# Nanobody variants against a tetratricopeptide repeat protein

The target is a tetratricopeptide repeat protein from Actinomycetes.

Target sequence: STLLSRANLASAYASAGRTAEAIPLYERTLTDSERILGPHHPDTLVTRDNLASLRGSDDGVPADGSDQ

Starting nanobody, numbered sequentially rather than by an antibody scheme: QVQLVESGGGLVQPGGSLRLSCAASGFTSSEFRRSRVGWFRQAPGQGLEAVAAIFRSPGTTYYADSVKGRFTISRDNSKNTLYLQMNSLRAEDTAVYYCAANVRRYTTDIFYYDYWGQGTLVTVSS

The predicted pose of the binder on its target:
Amino acid sequence: STLLSRANLASAYASAGRTAEAIPLYERTLTDSERILGPHHPDTLVTRDNLASLRGSDDGVPADGSDQ
Amino acid sequence: QVQLVESGGGLVQPGGSLRLSCAASGFTSSEFRRSRVGWFRQAPGQGLEAVAAIFRSPGTTYYADSVKGRFTISRDNSKNTLYLQMNSLRAEDTAVYYCAANVRRYTTDIFYYDYWGQGTLVTVSS
């Protein structure tokens, strides 16, 4: 689906270190996934976790690379 | 070389409890802490089912509806070990249980895991 395609693209950007491209795509995908699939759906949880990992911390502290 | 080894499976009566362990080797503690980890199961003649998972974000866990309230996933990052506490076991919980770990941060669904254990058999029989 379109959600899966966007998640794949965001993950590719994130894996390549292209954080500026990945974050907004994950954010839109998460918003749509929460609306369409629900906040507890496994795909929504994966997207949320990917976005948290990209930001470098699960508590929202700006990334400094410490989580690697 | 990363390896995952499950233990704790066996025969148990309905209503009983088991605790599964999954020892991860080949990870540093930092790598294990940042990994997504989970338990999966496969009953005879059925496909693979995700049972429970711990994500990198604290408090973000997944439980299948069929086990919610009965199973608890946890991990000890200092020992590189994942656990599954299984209470109030039922016949339909009979399956081979696999632990899995995903060291890549950015995957597309809950079933994408880099490493899998060989499985441990849980039989719930009256």

Nothing here is measured; all structures and effects on binding are computed predictions.

## Mutant 1: Arg36His

In the binder's CDR1, Arg36 becomes a shorter, mostly neutral histidine. The starting design, which is the current lead, cannot be placed reliably on the target, so the arginine's partners are unknown. The Arg36His mutant is predicted to bind less avidly than the lead. Its placement is also uncertain, leaving no contacts to explain the loss.

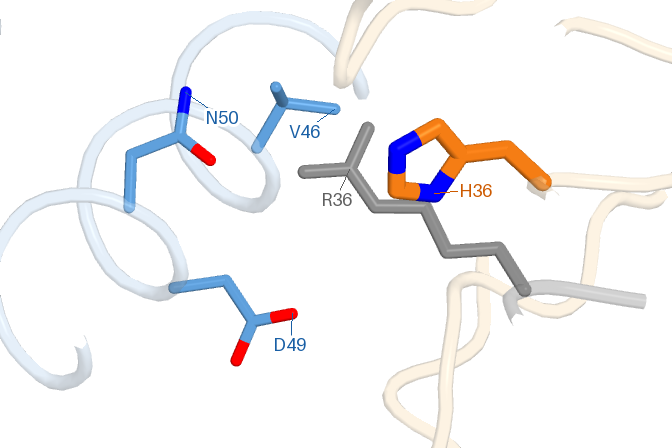
Arg36His, with the old side chain in gray, the new one in orange, and target residues Val46, Asp49 and Asn50 in blue. The close-ups each come from a single predicted structure, whose polar contacts are dashed; a bond that most other predictions lack is treated as absent in the text.

## Mutant 2: Tyr106Leu

Leucine replaces Tyr106 in CDR3, whose contacts are likewise undefined. Once this change is made, the predicted interaction is undermined. No dependable pose emerges, but since leucine is itself hydrophobic, the tyrosine may supply something more, such as its flat ring or hydroxyl.

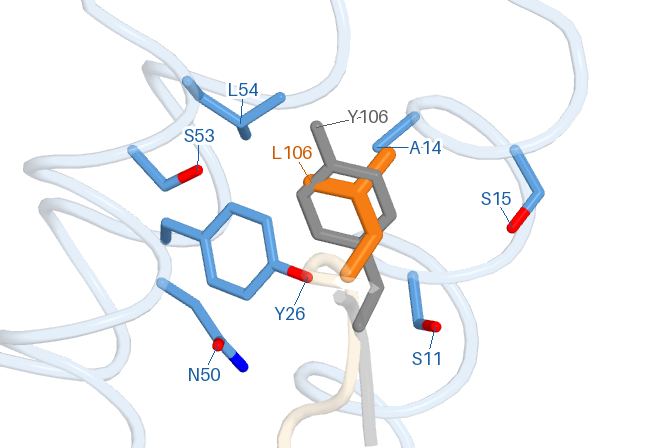
Tyr106Leu, with target residues including Ser11, Ala14, Asn50 and Leu54.

## Mutant 3: Arg33His

Arg33 in CDR1, which has no assignable partner, is changed to histidine. The prediction is that this does essentially nothing to binding. The complex remains ill defined, and the positive charge seems dispensable in this background. The starting design stays the lead.

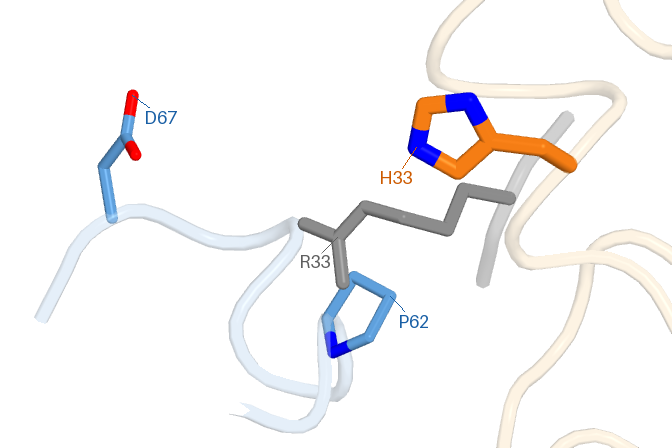
Arg33His, with target residues Pro62 and Asp67.

## Mutant 4: Arg34His

The neighboring Arg34, also without known contacts, receives the same substitution. In the Arg34His variant, predicted recognition of the target is about equal to that of the current lead, and the change is not kept. With neither design docked convincingly, the tie says little about what arginine could do in a settled interface.

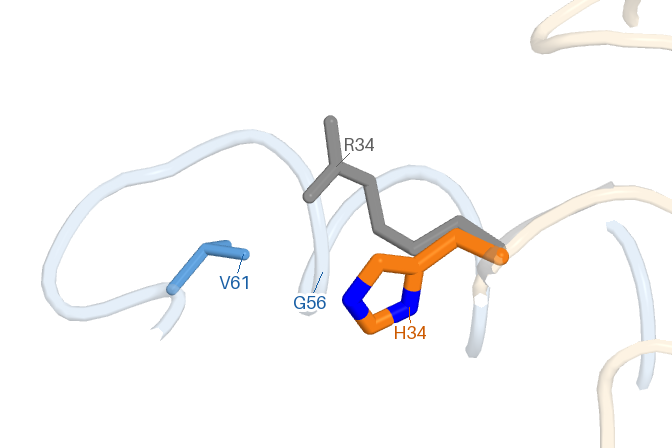
Arg34His, with the old binder laid onto the new pose and target residues Gly56 and Val61 drawn.

## Mutant 5: Arg36Glu

Glutamate reverses the charge of binder Arg36, whose surroundings in the complex are unresolved. Modelled binding after Arg36Glu is worse than that of the current lead. There is again no trustworthy pose. Both glutamate and histidine give up arginine's reach and stable positive charge, and either property might matter.

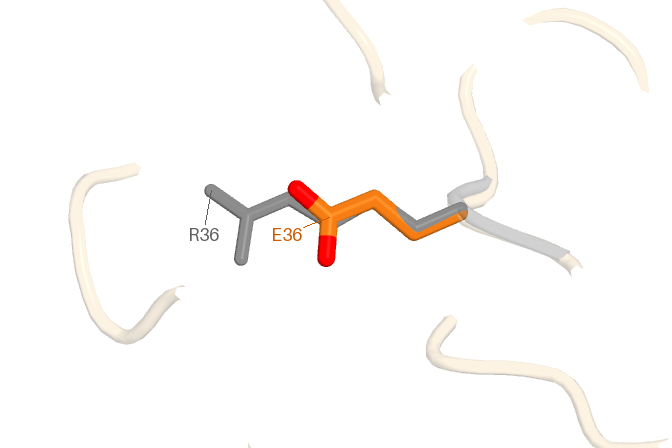
Arg36Glu, with the old binder laid onto the new pose and no target residue near enough to draw.

## Mutant 6: Tyr106Arg

Binder Tyr106, still without defined partners, is exchanged for a flexible, charged arginine. Predicted affinity for this variant goes down. Its contacts cannot be read, but a long polar side chain apparently substitutes for tyrosine no more adequately than an aliphatic one.

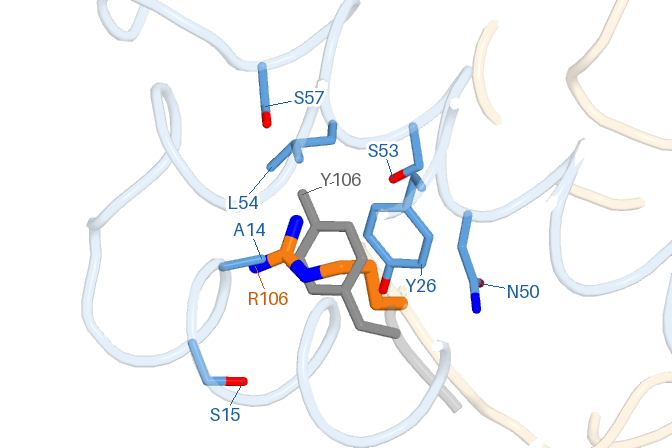
Tyr106Arg, with target residues including Ala14, Tyr26, Asn50 and Leu54.

## Mutant 7: Arg36Phe

Phenylalanine puts a nonpolar ring in place of binder Arg36, for which no contacts are established. The mutant is expected to bind less avidly than the current lead, and its docking is uncertain. Polar, acidic and aromatic replacements all fall short, suggesting a particular need for arginine, perhaps to support the binder's own loops.

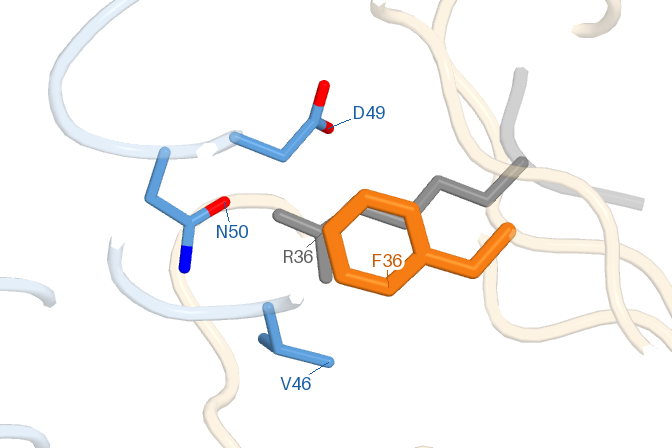
Arg36Phe, with target residues Val46, Asp49 and Asn50.

## Mutant 8: Val103Thr

Val103 in CDR3, with no known target partner, becomes threonine, exchanging a methyl group for a hydroxyl. With this change, the computed interaction is preserved much as in the current lead. The pose stays unresolved. Threonine's similar branched shape may account for the tolerance, and valine is retained.

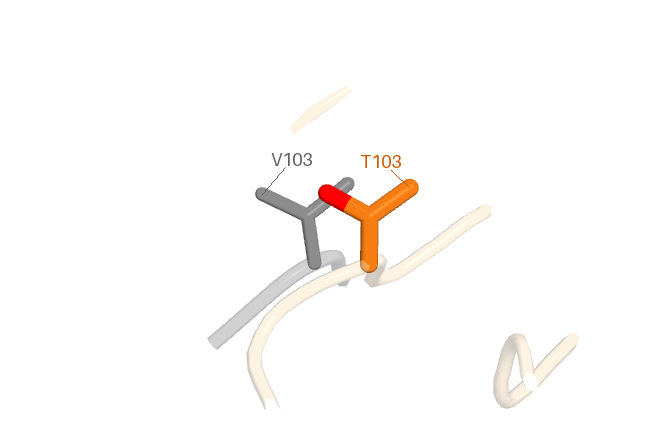
Val103Thr, with no target residue near enough to draw.

## Mutant 9: Tyr62Phe

This change removes the hydroxyl from Tyr62 in CDR2, whose contacts in the lead are undetermined. The prediction is of no appreciable effect on binding. The mutant can nevertheless be placed on the target, with its ring against target Pro42 and Leu45. The hydroxyl appears unnecessary for that packing, but its removal brings no clear advantage and is not carried forward.

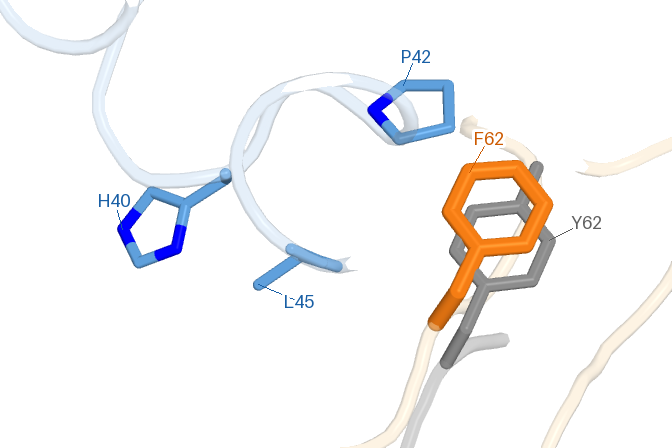
Tyr62Phe, with target residues His40, Pro42 and Leu45.

## Mutant 10: Pro58Glu

Pro58 in CDR2, another residue without assignable contacts, gives way to a flexible, acidic glutamate. In this variant, modelled recognition roughly matches that of the current lead, so proline stays. No reliable pose is available to explain the indifference.

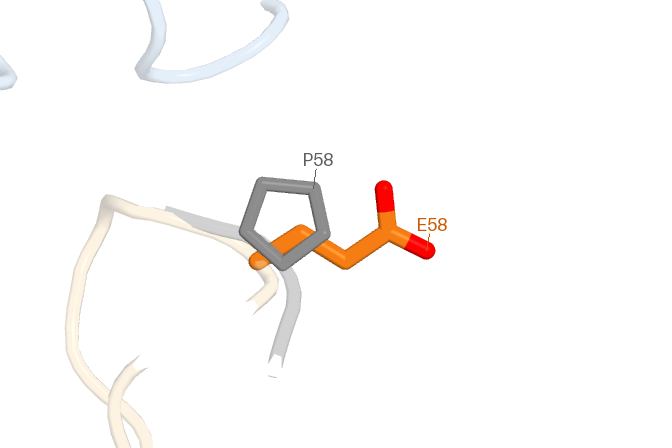
Pro58Glu, with the old binder laid onto the new pose and no target residue near enough to draw.

## Mutant 11: Thr60Ile

Thr60 in CDR2, its partners unknown, becomes isoleucine, which is similarly branched but larger and nonpolar. Predicted binding after Thr60Ile is better than that of the starting design, and this mutant becomes the current lead.

The complex now has a credible pose, in which Ile60 rests against Leu45, Arg48 and Asp49 on a target helix. Isoleucine probably suits the leucine and the hydrocarbon stems of the charged residues better than threonine does. Even a charged patch can offer nonpolar surface below the tips of its side chains.

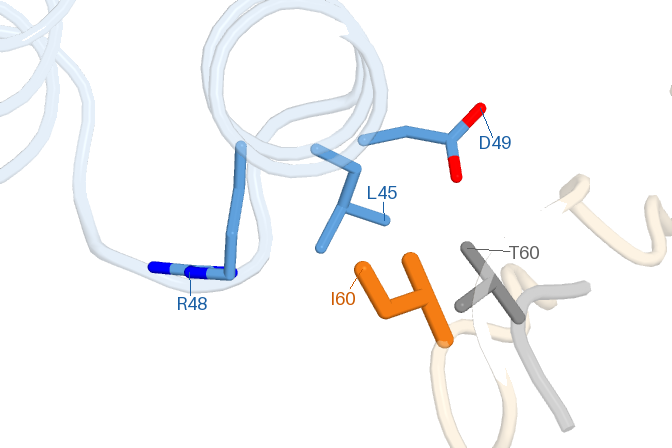
Thr60Ile, with target residues Leu45, Arg48 and Asp49.

## Mutant 12: Ser57Asn

Binder Ser57 in CDR2 hydrogen-bonds to target Asp49 through both backbone and side chain. It is changed to the larger asparagine. Predicted affinity for the variant falls.

Asn57 keeps those bonds and adds others to the target's Asp49 backbone and Ser53, while binder Arg56 loses its backbone bond to Asp49. The amide may fit this close approach less comfortably than a small hydroxyl. Extra hydrogen bonds need not pay, since each polar group must give up water to form them.

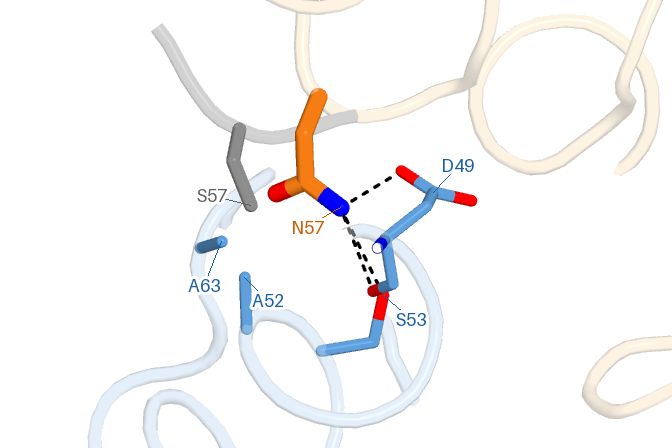
Ser57Asn, with target residues Asp49, Ala52, Ser53 and Ala63.

## Mutant 13: Tyr106Ile

Isoleucine replaces binder Tyr106, which in the current lead lies against target Ser11, Ala14, Asn50 and Leu54 and bonds to Ser11 through its backbone. The mutant is predicted to bind far less avidly than the lead. It no longer docks in a dependable way. A short, branched side chain probably cannot span the helical surfaces that tyrosine bridges, in keeping with the leucine result.

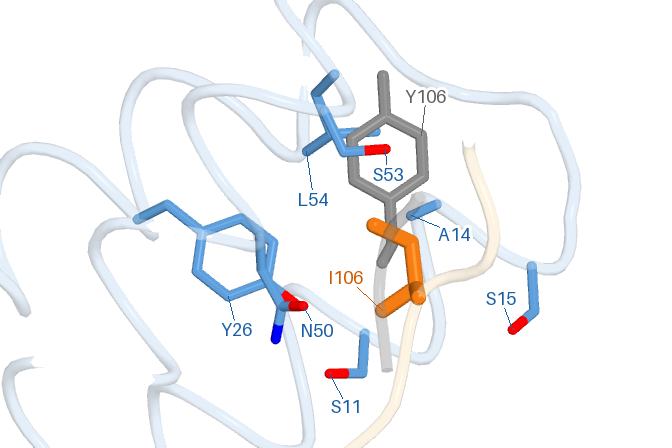
Tyr106Ile, with target residues including Ser11, Ala14, Asn50 and Leu54.

## Mutant 14: Tyr62Arg

Binder Tyr62, whose ring covers target Pro42 and Leu45, is changed to arginine. Once Tyr62Arg is made, the modelled interaction is weakened, and the pose becomes uncertain. Given the earlier tolerance of phenylalanine, the likely explanation is that this nonpolar patch prefers a ring to a strongly hydrated charge.

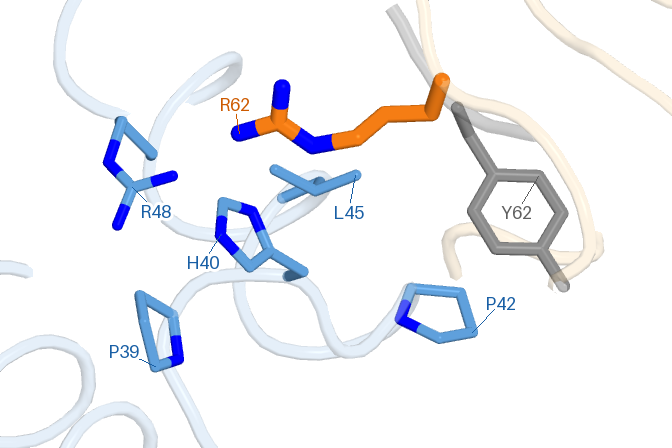
Tyr62Arg laid onto the earlier design's pose, with target residues including His40, Pro42, Leu45 and Arg48.

## Mutant 15: Tyr106His

Histidine puts a smaller aromatic ring where binder Tyr106 meets target Ser11, Ala14, Asn50 and Leu54. The prediction is reduced binding relative to the current lead. New contacts cannot be assigned with confidence. Aromatic character alone seems insufficient, and the position probably depends on tyrosine's size and shape, possibly with its hydroxyl.

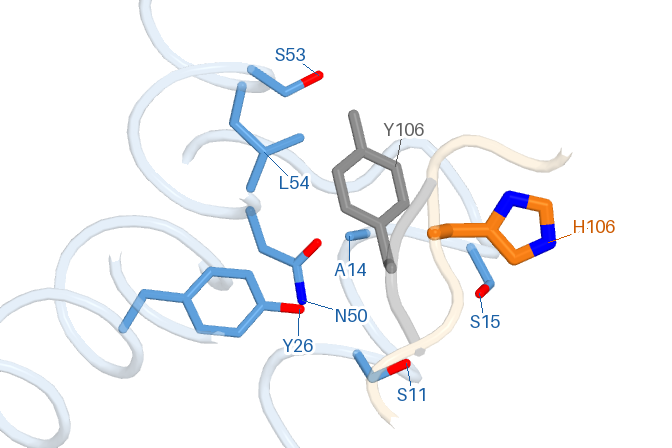
Tyr106His, with target residues including Ser11, Ala14, Asn50 and Leu54.

## Mutant 16: Ile110Phe

Ile110 in CDR3, which touches target Pro42, becomes phenylalanine. In the Ile110Phe variant, predicted recognition is greatly improved over the current lead, and the change is carried forward with Thr60Ile.

Phe110 keeps the contact with Pro42 and extends to target Val46, about a helical turn away. The broader ring plausibly covers nonpolar surface that isoleucine leaves open, enlarging the hydrophobic patch that CDR2 also engages.

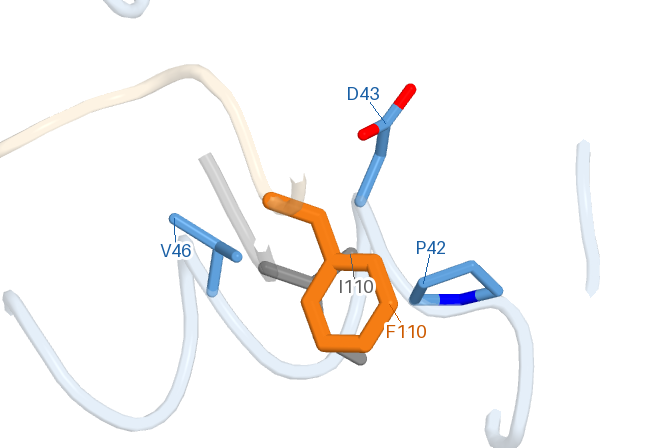
Ile110Phe, with target residues Pro42, Asp43 and Val46.

## Mutant 17: Ser57Asn

Asparagine replaces binder Ser57 in the new lead, where serine still bonds to target Asp49 through backbone and side chain. Computed binding after the change is worse than that of the lead.

Asn57 retains the backbone bond, but its side chain engages target Ser53 instead of Asp49. The details differ between the two backgrounds while the direction agrees, suggesting that serine's short reach is the better match for this aspartate.

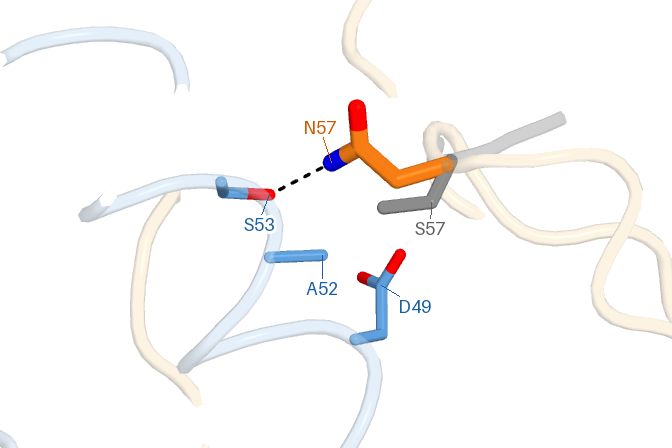
Ser57Asn, with target residues Asp49, Ala52 and Ser53.

## Mutant 18: Arg33Tyr

Binder Arg33, which now forms a salt bridge with Asp67 in the target's terminal loop, is changed to tyrosine. Predicted affinity stays about the same, and the lead is unchanged. Tyr33 makes no persistent contact with the target. The lost salt bridge therefore seems to be worth little, as is common for exposed ion pairs and consistent with the earlier tolerance of histidine.

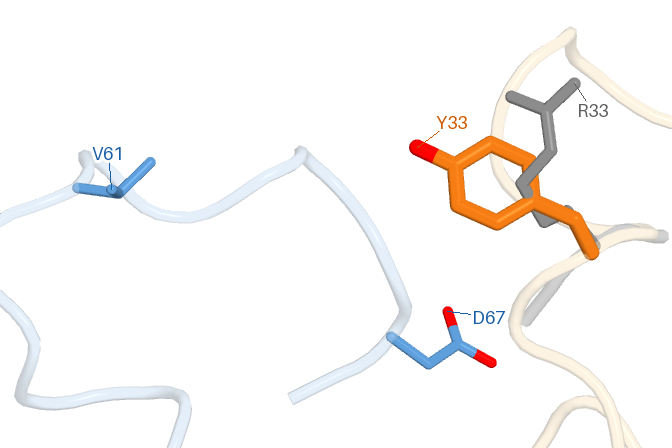
Arg33Tyr, with target residues Val61 and Asp67.

## Mutant 19: Arg56Pro

Proline replaces Arg56 in CDR2, which hydrogen-bonds to target Asp49 through its backbone. The Arg56Pro mutant is expected to bind more avidly than the current lead, and the change is kept.

Proline has no backbone NH to donate, and the hydrogen bond disappears. Instead, Pro56 sits against Asp49, and binder Ser57 gains packing there while keeping its own bonds. A closer fit, perhaps helped by a stiffer loop, appears to outweigh the lost bond.

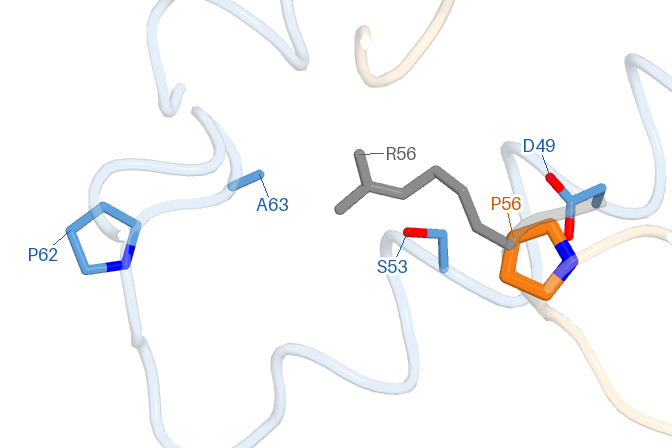
Arg56Pro, with target residues Asp49, Ser53, Pro62 and Ala63.

## Arg56Pro+Thr60Ile+Ile110Phe

The best design in the series is Arg56Pro+Thr60Ile+Ile110Phe. It is predicted to bind far better than the starting nanobody, and its interface is modelled with confidence.

Final sequence: QVQLVESGGGLVQPGGSLRLSCAASGFTSSEFRRSRVGWFRQAPGQGLEAVAAIFPSPGITYYADSVKGRFTISRDNSKNTLYLQMNSLRAEDTAVYYCAANVRRYTTDFFYYDYWGQGTLVTVSS

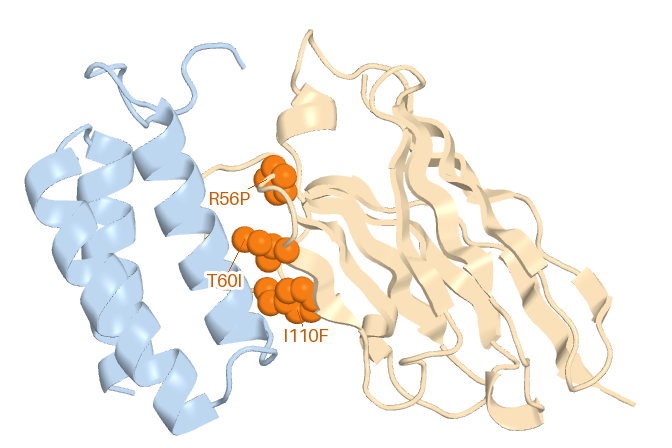
The whole final complex, with the target in pale blue, the binder in pale orange and the side chains that differ from the start as orange spheres.

## What the target asks of a binder

The predictions favor nonpolar coverage of the target helix bearing Pro42, Leu45 and Val46. Binder Phe110, the largest single gain, works here with Phe55, Ile60 and Tyr62. Position 110 prefers phenylalanine to isoleucine, position 60 prefers isoleucine to threonine, and position 62 prefers an aromatic ring to arginine. Around target Asp49, compact residues are favored, with proline at binder position 56 and a hydrogen-bonding serine at 57.

In CDR3, Tyr106 bridges target Ser11 and Ala14 to Asn50 and Leu54, and is preferred to every replacement tried. Its neighbors Arg105, Thr107 and Thr108 hydrogen-bond to target Ser53, Asn50 and Asn8 respectively, Thr107 through its backbone, although their importance, like that of Phe55, is untested. Binder Arg34 pairs with target Asp67 in the final model, but the changes tried at positions 33 and 34 make little predicted difference.

The predictions argue against aliphatic, charged or smaller aromatic residues at binder position 106, arginine at 62 and asparagine at 57. They also favor keeping Arg36, although it has no target contact in the final model to explain why.